# Variants of a minibinder against the alkene monooxygenase gamma subunit

The target is the gamma subunit of the oxygenase component of a bacterial alkene monooxygenase system.

Target sequence: MSLFPIVGRFVGDFVPHLVAVDTSDTIDQIAEKVAVHTVGRRLPPDPTATGYEVLLDGETLDGGATLEAIMTKREMLPLQWFDVRFKK

Starting binder sequence: SKRVLLAFIRILIRYLARAYEQFGGDPRLLKLYREAKRLERDVEKAKDVEPYEEDFLDIARRLVDFLEKNAKNGDQRVIIIQVRFLIIFFQAQ

A model of the two together, with the target as the first chain:
Amino acid sequence: MSLFPIVGRFVGDFVPHLVAVDTSDTIDQIAEKVAVHTVGRRLPPDPTATGYEVLLDGETLDGGATLEAIMTKREMLPLQWFDVRFKK
Amino acid sequence: SKRVLLAFIRILIRYLARAYEQFGGDPRLLKLYREAKRLERDVEKAKDVEPYEEDFLDIARRLVDFLEKNAKNGDQRVIIIQVRFLIIFFQAQ
């Protein structure tokens, strides 16, 4: 369990958000931490969405995976970019 | 490290670009953007990047100062929050 800074950009927002997450957070938990800065503010909630989708380098990540599990499979520097969008 | 400093500079460049768009292409922001791009190039070439850390902070703080004095809406103010967090995270390295 440790803090890790990431950059999350919710698709449709003009500004990316710098967010401190925990390495034990799941991808779904990270998505929520990013989405809270955009959804209900610059973008409306989407009532048809079933959750959020997180992309790393164009690849959709497993929502149940932890950040630390992903970090064991690939090098990840502070301020790693994630794209977040509504899952339909 | 060099890779970490570059990551911070590149995110700062993105915030500068967003600010530039929000303020109608203000030349003071263009100047800061160009300074950040020069810093990126200098750091990419450098063997020792420690001397450039204060240059990063100077540009970031000047962006915050500009935004604090000139921001008029929530979208413009959101950028202030992000650059302040960027500075805080950088200093915690």

All structures and effects on binding are computed predictions, presumably reasonable but not measured.

## 1. F8K

The starting binder is the first baseline. In its helix 1, Phe8 rests against target Leu79, and F8K replaces it with lysine. The design is predicted to bind more weakly. The binder adopts a different pose, in which Lys8 has no stable partner. A charged, flexible side chain is probably a poor cover for the nonpolar leucine.

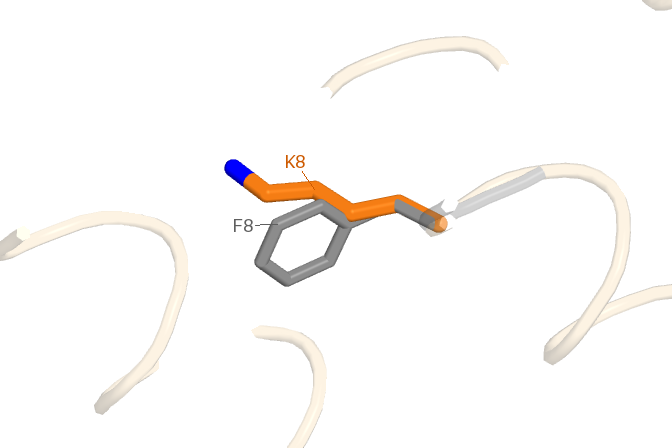
F8K, with the old binder overlaid on the new pose, the old side chain gray and the new one orange; target residues, blue in other close-ups, are too distant to appear. Throughout, dashed lines are the polar contacts of just the one model drawn; the text goes by what most predictions agree on, which may be fewer bonds.

## 2. Q82M

Binder Gln82, in helix 4, lies against target His17 and hydrogen-bonds to the backbone of target Leu18, both in a strand. With Q82M, the binder is predicted to bind far more weakly. No reliable pose emerges. Methionine is similar in size but lacks the amide, so it may leave a polar backbone group without a partner.

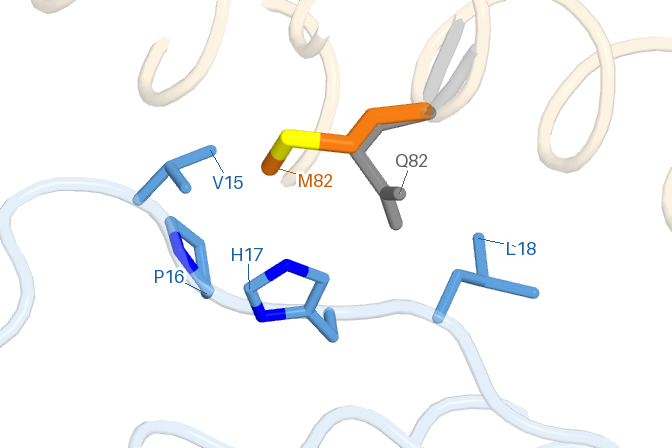
Q82M overlaid on the baseline pose, with target Val15, Pro16, His17 and Leu18.

## 3. L86W

L86W enlarges a helix 4 residue that touches target Leu18 and Leu79. This design is predicted to bind much more weakly, and its placement on the target is uncertain. The indole is plausibly too bulky for the space beside the two target leucines.

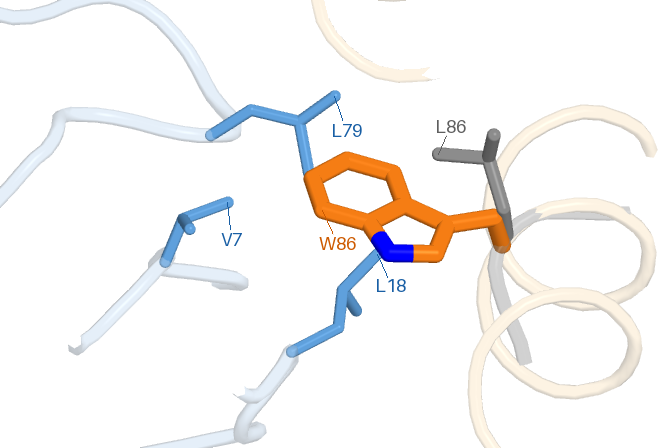
L86W overlaid on the baseline pose, with target Val7, Leu18 and Leu79.

## 4. Y15V, D75F and F89Y

Y15V removes a helix 1 tyrosine that contacts target Val15 and Pro16 and hydrogen-bonds to the latter's backbone. In helix 4, D75F alters a residue lying against target Phe14, and F89Y adds a hydroxyl to a ring touching target Pro5, Leu18 and Ala20. The combination is predicted to bind far more weakly. It has no dependable pose. Lost tyrosine contacts or a hydroxyl in a nonpolar patch could be responsible, but the effects cannot be separated here.

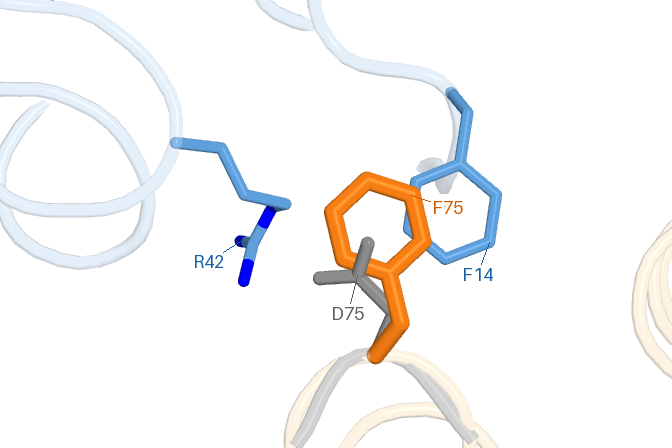
D75F overlaid on the baseline pose, with target Phe14 and Arg42.

## 5. F85K

Binder Phe85, in helix 4, only grazes target Leu18. With F85K, the design is predicted to bind far more tightly and becomes the baseline. Lys85 lies along target Leu18 and hydrogen-bonds to its backbone, suggesting that this site suits a long chain ending in a donor. Elsewhere, binder Asp75 gains a salt bridge to target Arg42, binder Gln82 gains a hydrogen bond to target His17, and binder Tyr15 trades contact with target Val15 for Leu18.

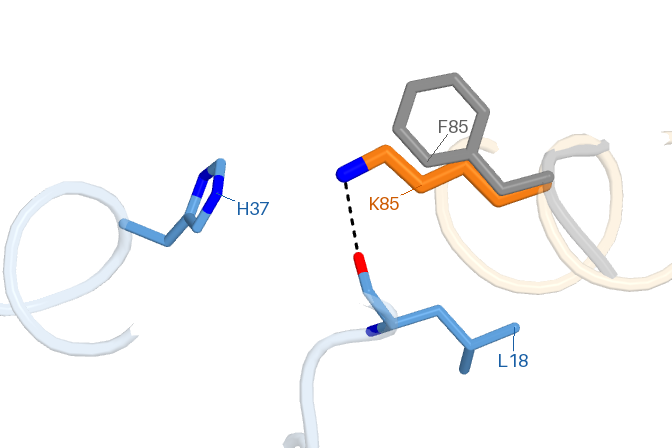
F85K with target Leu18 and His37.

## 6. K85L

K85L puts leucine in place of the lysine that contacts target Leu18 and bonds to its backbone. The result is predicted to bind much more weakly. Leu85 hardly reaches that residue, and the salt bridge from binder Asp75 to target Arg42 disappears. Like phenylalanine, leucine has no side-chain donor, which likely explains the loss.

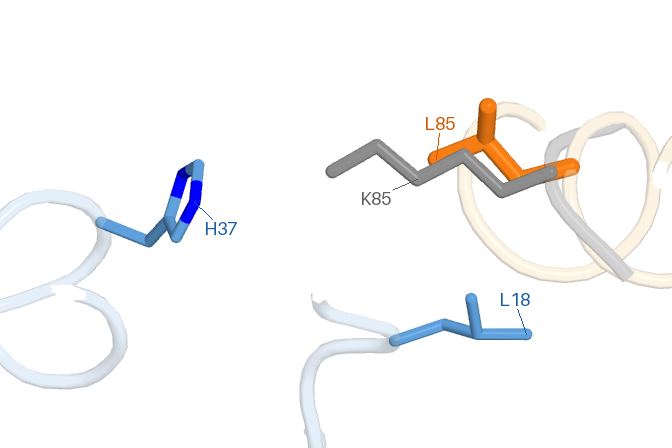
K85L with target Leu18 and His37.

## 7. F8Y

F8Y adds a hydroxyl to the helix 1 ring that rests on target Leu79. The design is predicted to bind about as tightly as the baseline, and the change is not kept. Tyr8 makes the same contact. Taken with F8K, this suggests that the ring provides the useful packing and the hydroxyl is merely tolerated.

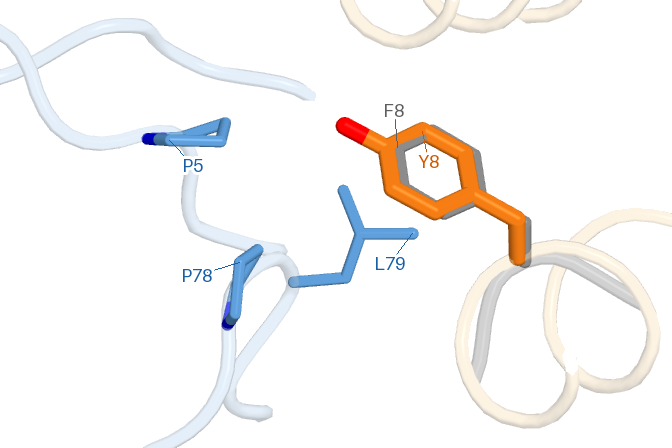
F8Y with target Pro5, Pro78 and Leu79.

## 8. V78S, I79G and L86V

These changes shrink three helix 4 residues: Val78, which contacts target Val15; Ile79, which brushes target Phe14 and Val15; and Leu86, which contacts target Leu18. The design is predicted to bind far more weakly. It cannot be placed reliably. Reduced nonpolar surface and a helix loosened by glycine are both plausible causes, though no single change can be blamed.

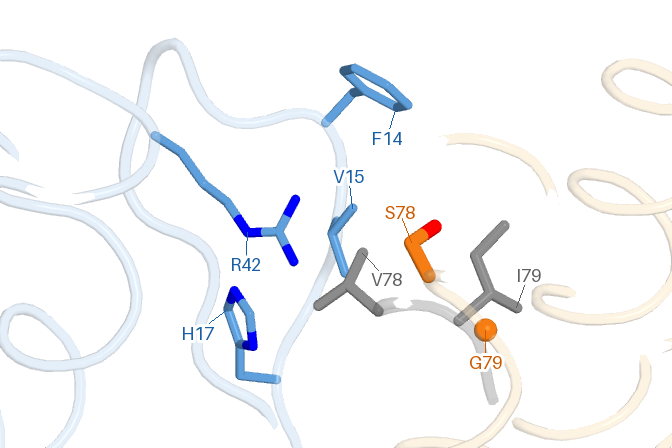
V78S and I79G with target Phe14, Val15, His17 and Arg42.

## 9. K85N

K85N substitutes a short amide for the lysine bonded to the backbone of target Leu18. This variant is predicted to bind much more weakly. Asn85 scarcely meets that residue, and three other binder contacts are lost: Asp75 with target Arg42, the Gln82 hydrogen bond to target His17, and Phe89 with target Val19. Asparagine can donate hydrogen bonds, so the position appears to require reach as well as polarity.

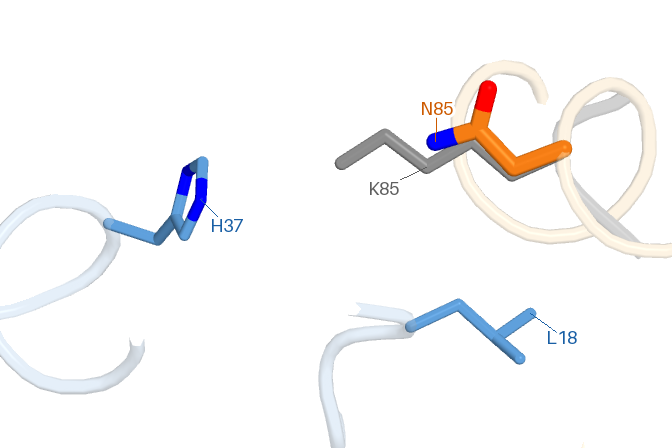
K85N with target Leu18 and His37.

## 10. A7L, Q22I and L86F

In binder helix 1, Ala7 lightly touches target Pro78 and Leu79, and Gln22 contacts target Phe14. In helix 4, Leu86 contacts target Leu18. With A7L, Q22I and L86F together, the binder is predicted to bind far more weakly. No trustworthy pose results. Crowding by the larger residues at positions 7 and 86 is possible, but this design isolates none of the changes.

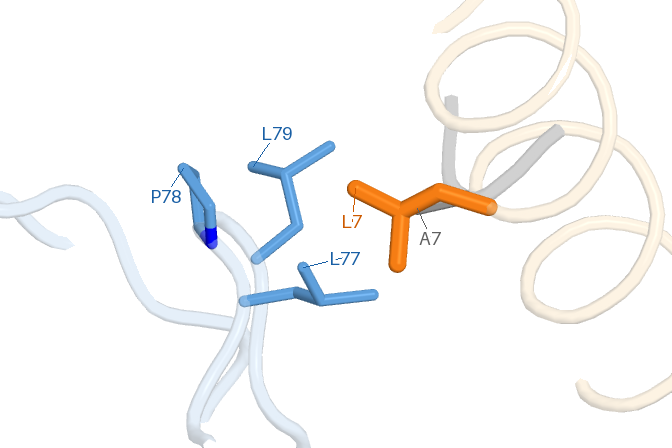
A7L with target Leu77, Pro78 and Leu79.

## 11. D75F

D75F, now made alone, replaces the helix 4 aspartate that forms a salt bridge with target Arg42. Predicted binding is essentially unchanged, and the baseline retains aspartate. Binder Phe75, Val78 and Ile79 all settle against target Phe14, while binder Arg18 meets target Val15. The added packing may offset the lost salt bridge. This points toward Y15V or F89Y as the problem in design 4, although the baseline there differs.

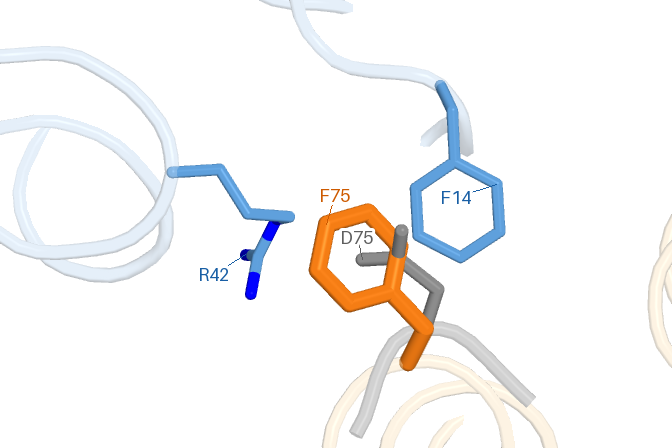
D75F with target Phe14 and Arg42.

## 12. Q82H

Binder Gln82 lies against target His17 and hydrogen-bonds both to it and to the backbone of target Leu18. The Q82H design is predicted to bind much more weakly. His82 nevertheless keeps all these interactions, and only the contact between binder Phe89 and target Val19 is lost. The contacts do not explain so large an effect.

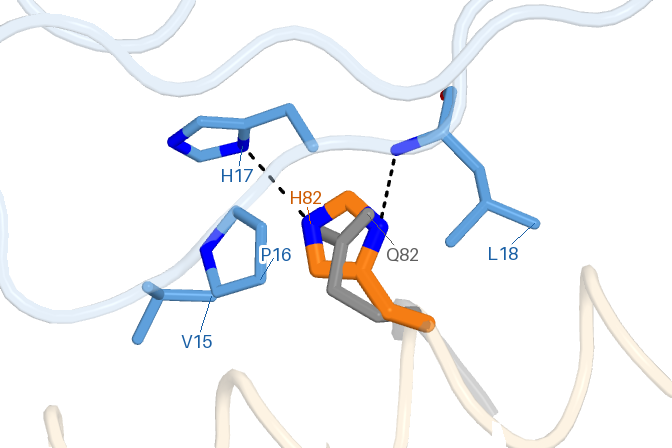
Q82H with target Val15, Pro16, His17 and Leu18.

## 13. V78E

V78E places an acid in helix 4 where valine touches target Val15. The design is predicted to bind more tightly and is carried forward as the baseline. Glu78 keeps that contact, lies against target Arg42, hydrogen-bonds to target His17 and forms salt bridges with target Arg41 and Arg42. Pairing with this basic loop probably outweighs the loss of the hydrogen bond from binder Gln82 to target His17. Binder Arg18 also gains contact with target Pro16 and comes near the like charge of target Arg9.

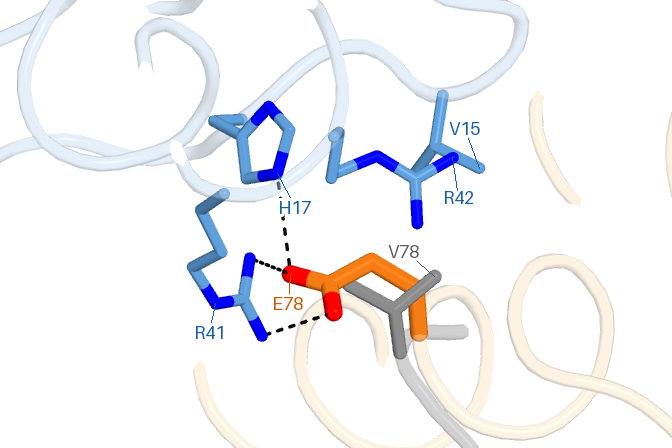
V78E with target Val15, His17, Arg41 and Arg42.

## 14. R3D, Q82S and K85V

R3D reverses the charge of a helix 1 residue that touches target Leu77 and forms a salt bridge with target Glu75. Q82S and K85V shorten the two side chains bonded to the backbone of target Leu18. Together they give a design predicted to bind far more weakly, with no well-defined pose. Other variants at positions 82 and 85 suggest that those changes are costly. Repulsion from target Glu75 may contribute, but R3D is not tested alone.

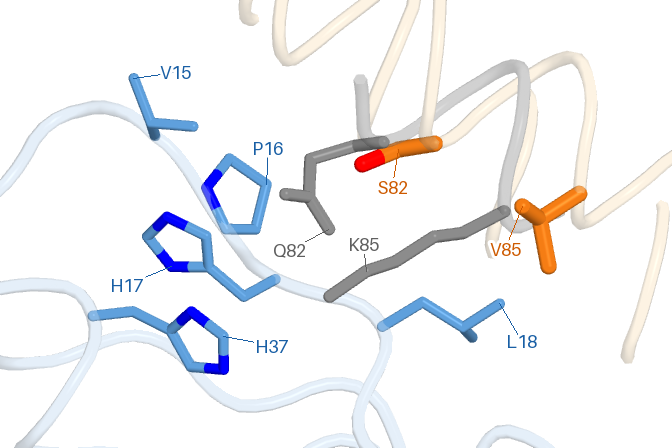
Q82S and K85V with target Val15, Pro16, His17, Leu18 and His37.

## 15. R18L

Binder Arg18, in helix 1, contacts target Phe14 and Pro16, hydrogen-bonds to the Phe14 backbone and sits near target Arg9. With R18L, the design is predicted to bind about equally well, so the baseline stands. The new leucine preserves the packing without the hydrogen bond or the charge, and relief of repulsion may balance the missing bond. Binder Glu21 also loses contact with target Phe14, and binder Glu78 loses its salt bridge to target Arg42.

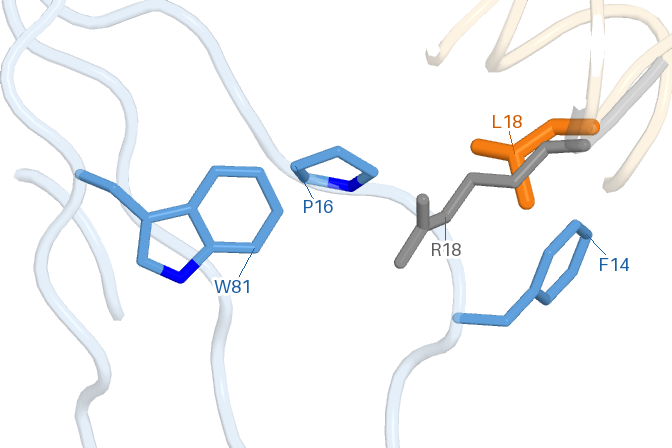
R18L with target Phe14, Pro16 and Trp81.

## 16. I11M, R18L and I80M

I11M alters a helix 1 residue nestled against target Val7, Leu79 and Trp81. R18L again removes the arginine beside target Phe14 and Pro16, and I80M alters a helix 4 residue with no lasting target contact. This design is predicted to bind more tightly, and all three changes enter the baseline.

Binder Met11 keeps the earlier partners and adds target Pro16, binder Leu18 touches target Phe14, and Met80 still has no stable target partner. The binder's Glu21 contact and Glu78 salt bridge are lost as in design 15. Because R18L alone is neutral, the gain likely involves a methionine. A closer fit by the flexible Met11 is plausible, but an indirect effect of Met80 or of the combination cannot be excluded.

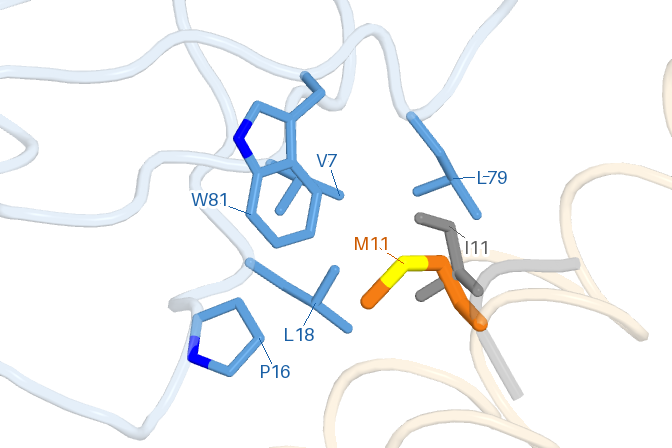
I11M with target Val7, Pro16, Leu18, Leu79 and Trp81.

## 17. Q82R

Q82R replaces the glutamine that contacts target His17 and bonds to the backbone of target Leu18. The variant is predicted to bind far more weakly, and its pose is unresolved. Since methionine and histidine also fare poorly, the site seems to need the particular length and shape of glutamine along with its hydrogen bonding.

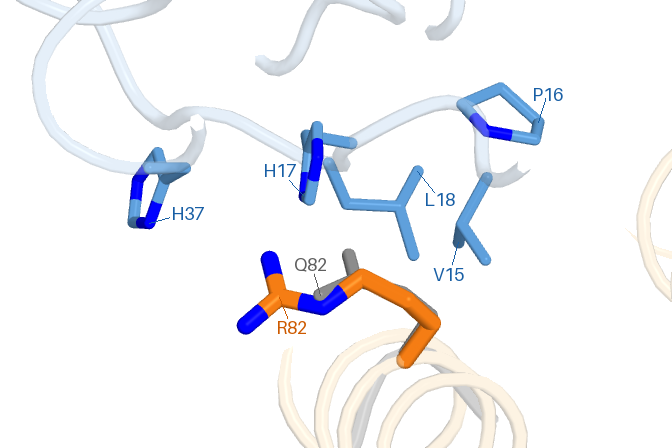
Q82R with target Val15, Pro16, His17, Leu18 and His37.

## 18. L86F

Binder Leu86 rests against target Leu18. Carrying L86F alone, the design is predicted to bind much more weakly. Phe86 contacts target Leu79 instead, and binder Phe89 loses target Val19 and Ala20. The ring may wedge this end of helix 4 away from the strand, consistent with L86W and design 10.

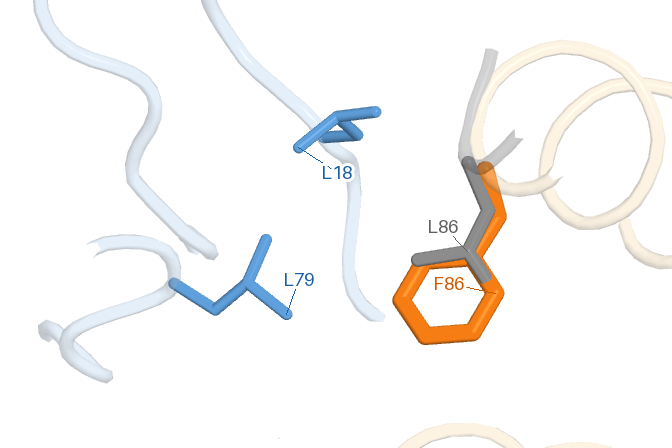
L86F with target Leu18 and Leu79.

## 19. G74Q

G74Q adds a side chain in helix 4 where glycine just skims target Arg42. The design is predicted to bind with much the same strength, and the change is not retained. Gln74 only brushes target Arg41 and Arg42, probably too lightly to matter.

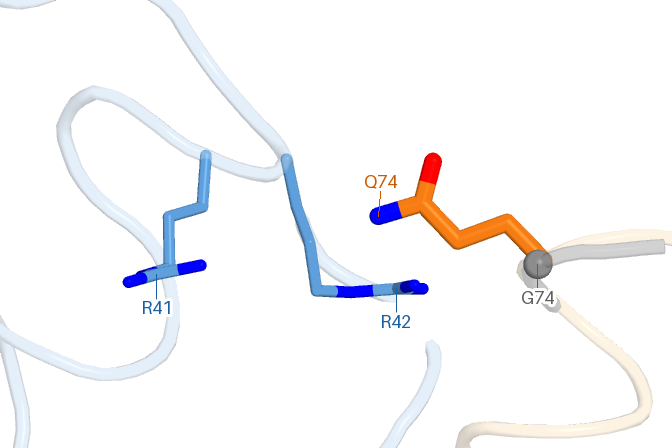
G74Q with target Arg41 and Arg42.

## The final design and what the predictions favor

Design 16 is the best overall. It carries I11M, R18L, V78E, I80M and F85K, has a confidently modelled interface, and is predicted to bind far more tightly than the starting binder.

Final binder sequence: SKRVLLAFIRMLIRYLALAYEQFGGDPRLLKLYREAKRLERDVEKAKDVEPYEEDFLDIARRLVDFLEKNAKNGDQREIMIQVRKLIIFFQAQ

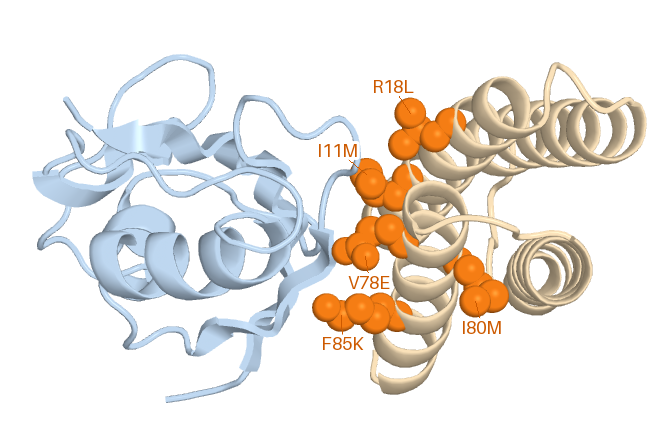
The final complex, with the target pale blue, the binder pale orange and side chains that differ from the start shown as orange spheres.

Above all, the predictions favor side chains in helix 4 that hydrogen-bond to the target strand at Leu18: glutamine at binder position 82 and a long donor, lysine, at 85. On one side of this pair, binder Leu86 and Phe89 cover the nonpolar patch formed by target Pro5, Leu18, Val19 and Ala20. On the other, glutamate at binder position 78 engages target His17 and the loop bearing Arg41 and Arg42.

Helix 1 supplies mostly nonpolar packing. The modelled interface favors an aromatic ring at position 8 against target Leu79, and a hydrophobic residue at 11 against target Val7, Leu79 and Trp81, with methionine supported only in combination. Binder Tyr15 bonds to the backbone of target Pro16, binder Arg3 pairs with target Glu75, and binder Arg14 lies on target Trp81, although their individual contributions are untested. Binder positions 18, 74 and 75 tolerate the changes tried.

The predictions argue against replacing binder Gln82, even with a residue that keeps its contacts. They also disfavor short or nonpolar residues at 85, aromatic bulk at 86, lysine at 8, and shrinking several nonpolar residues of helix 4 at once.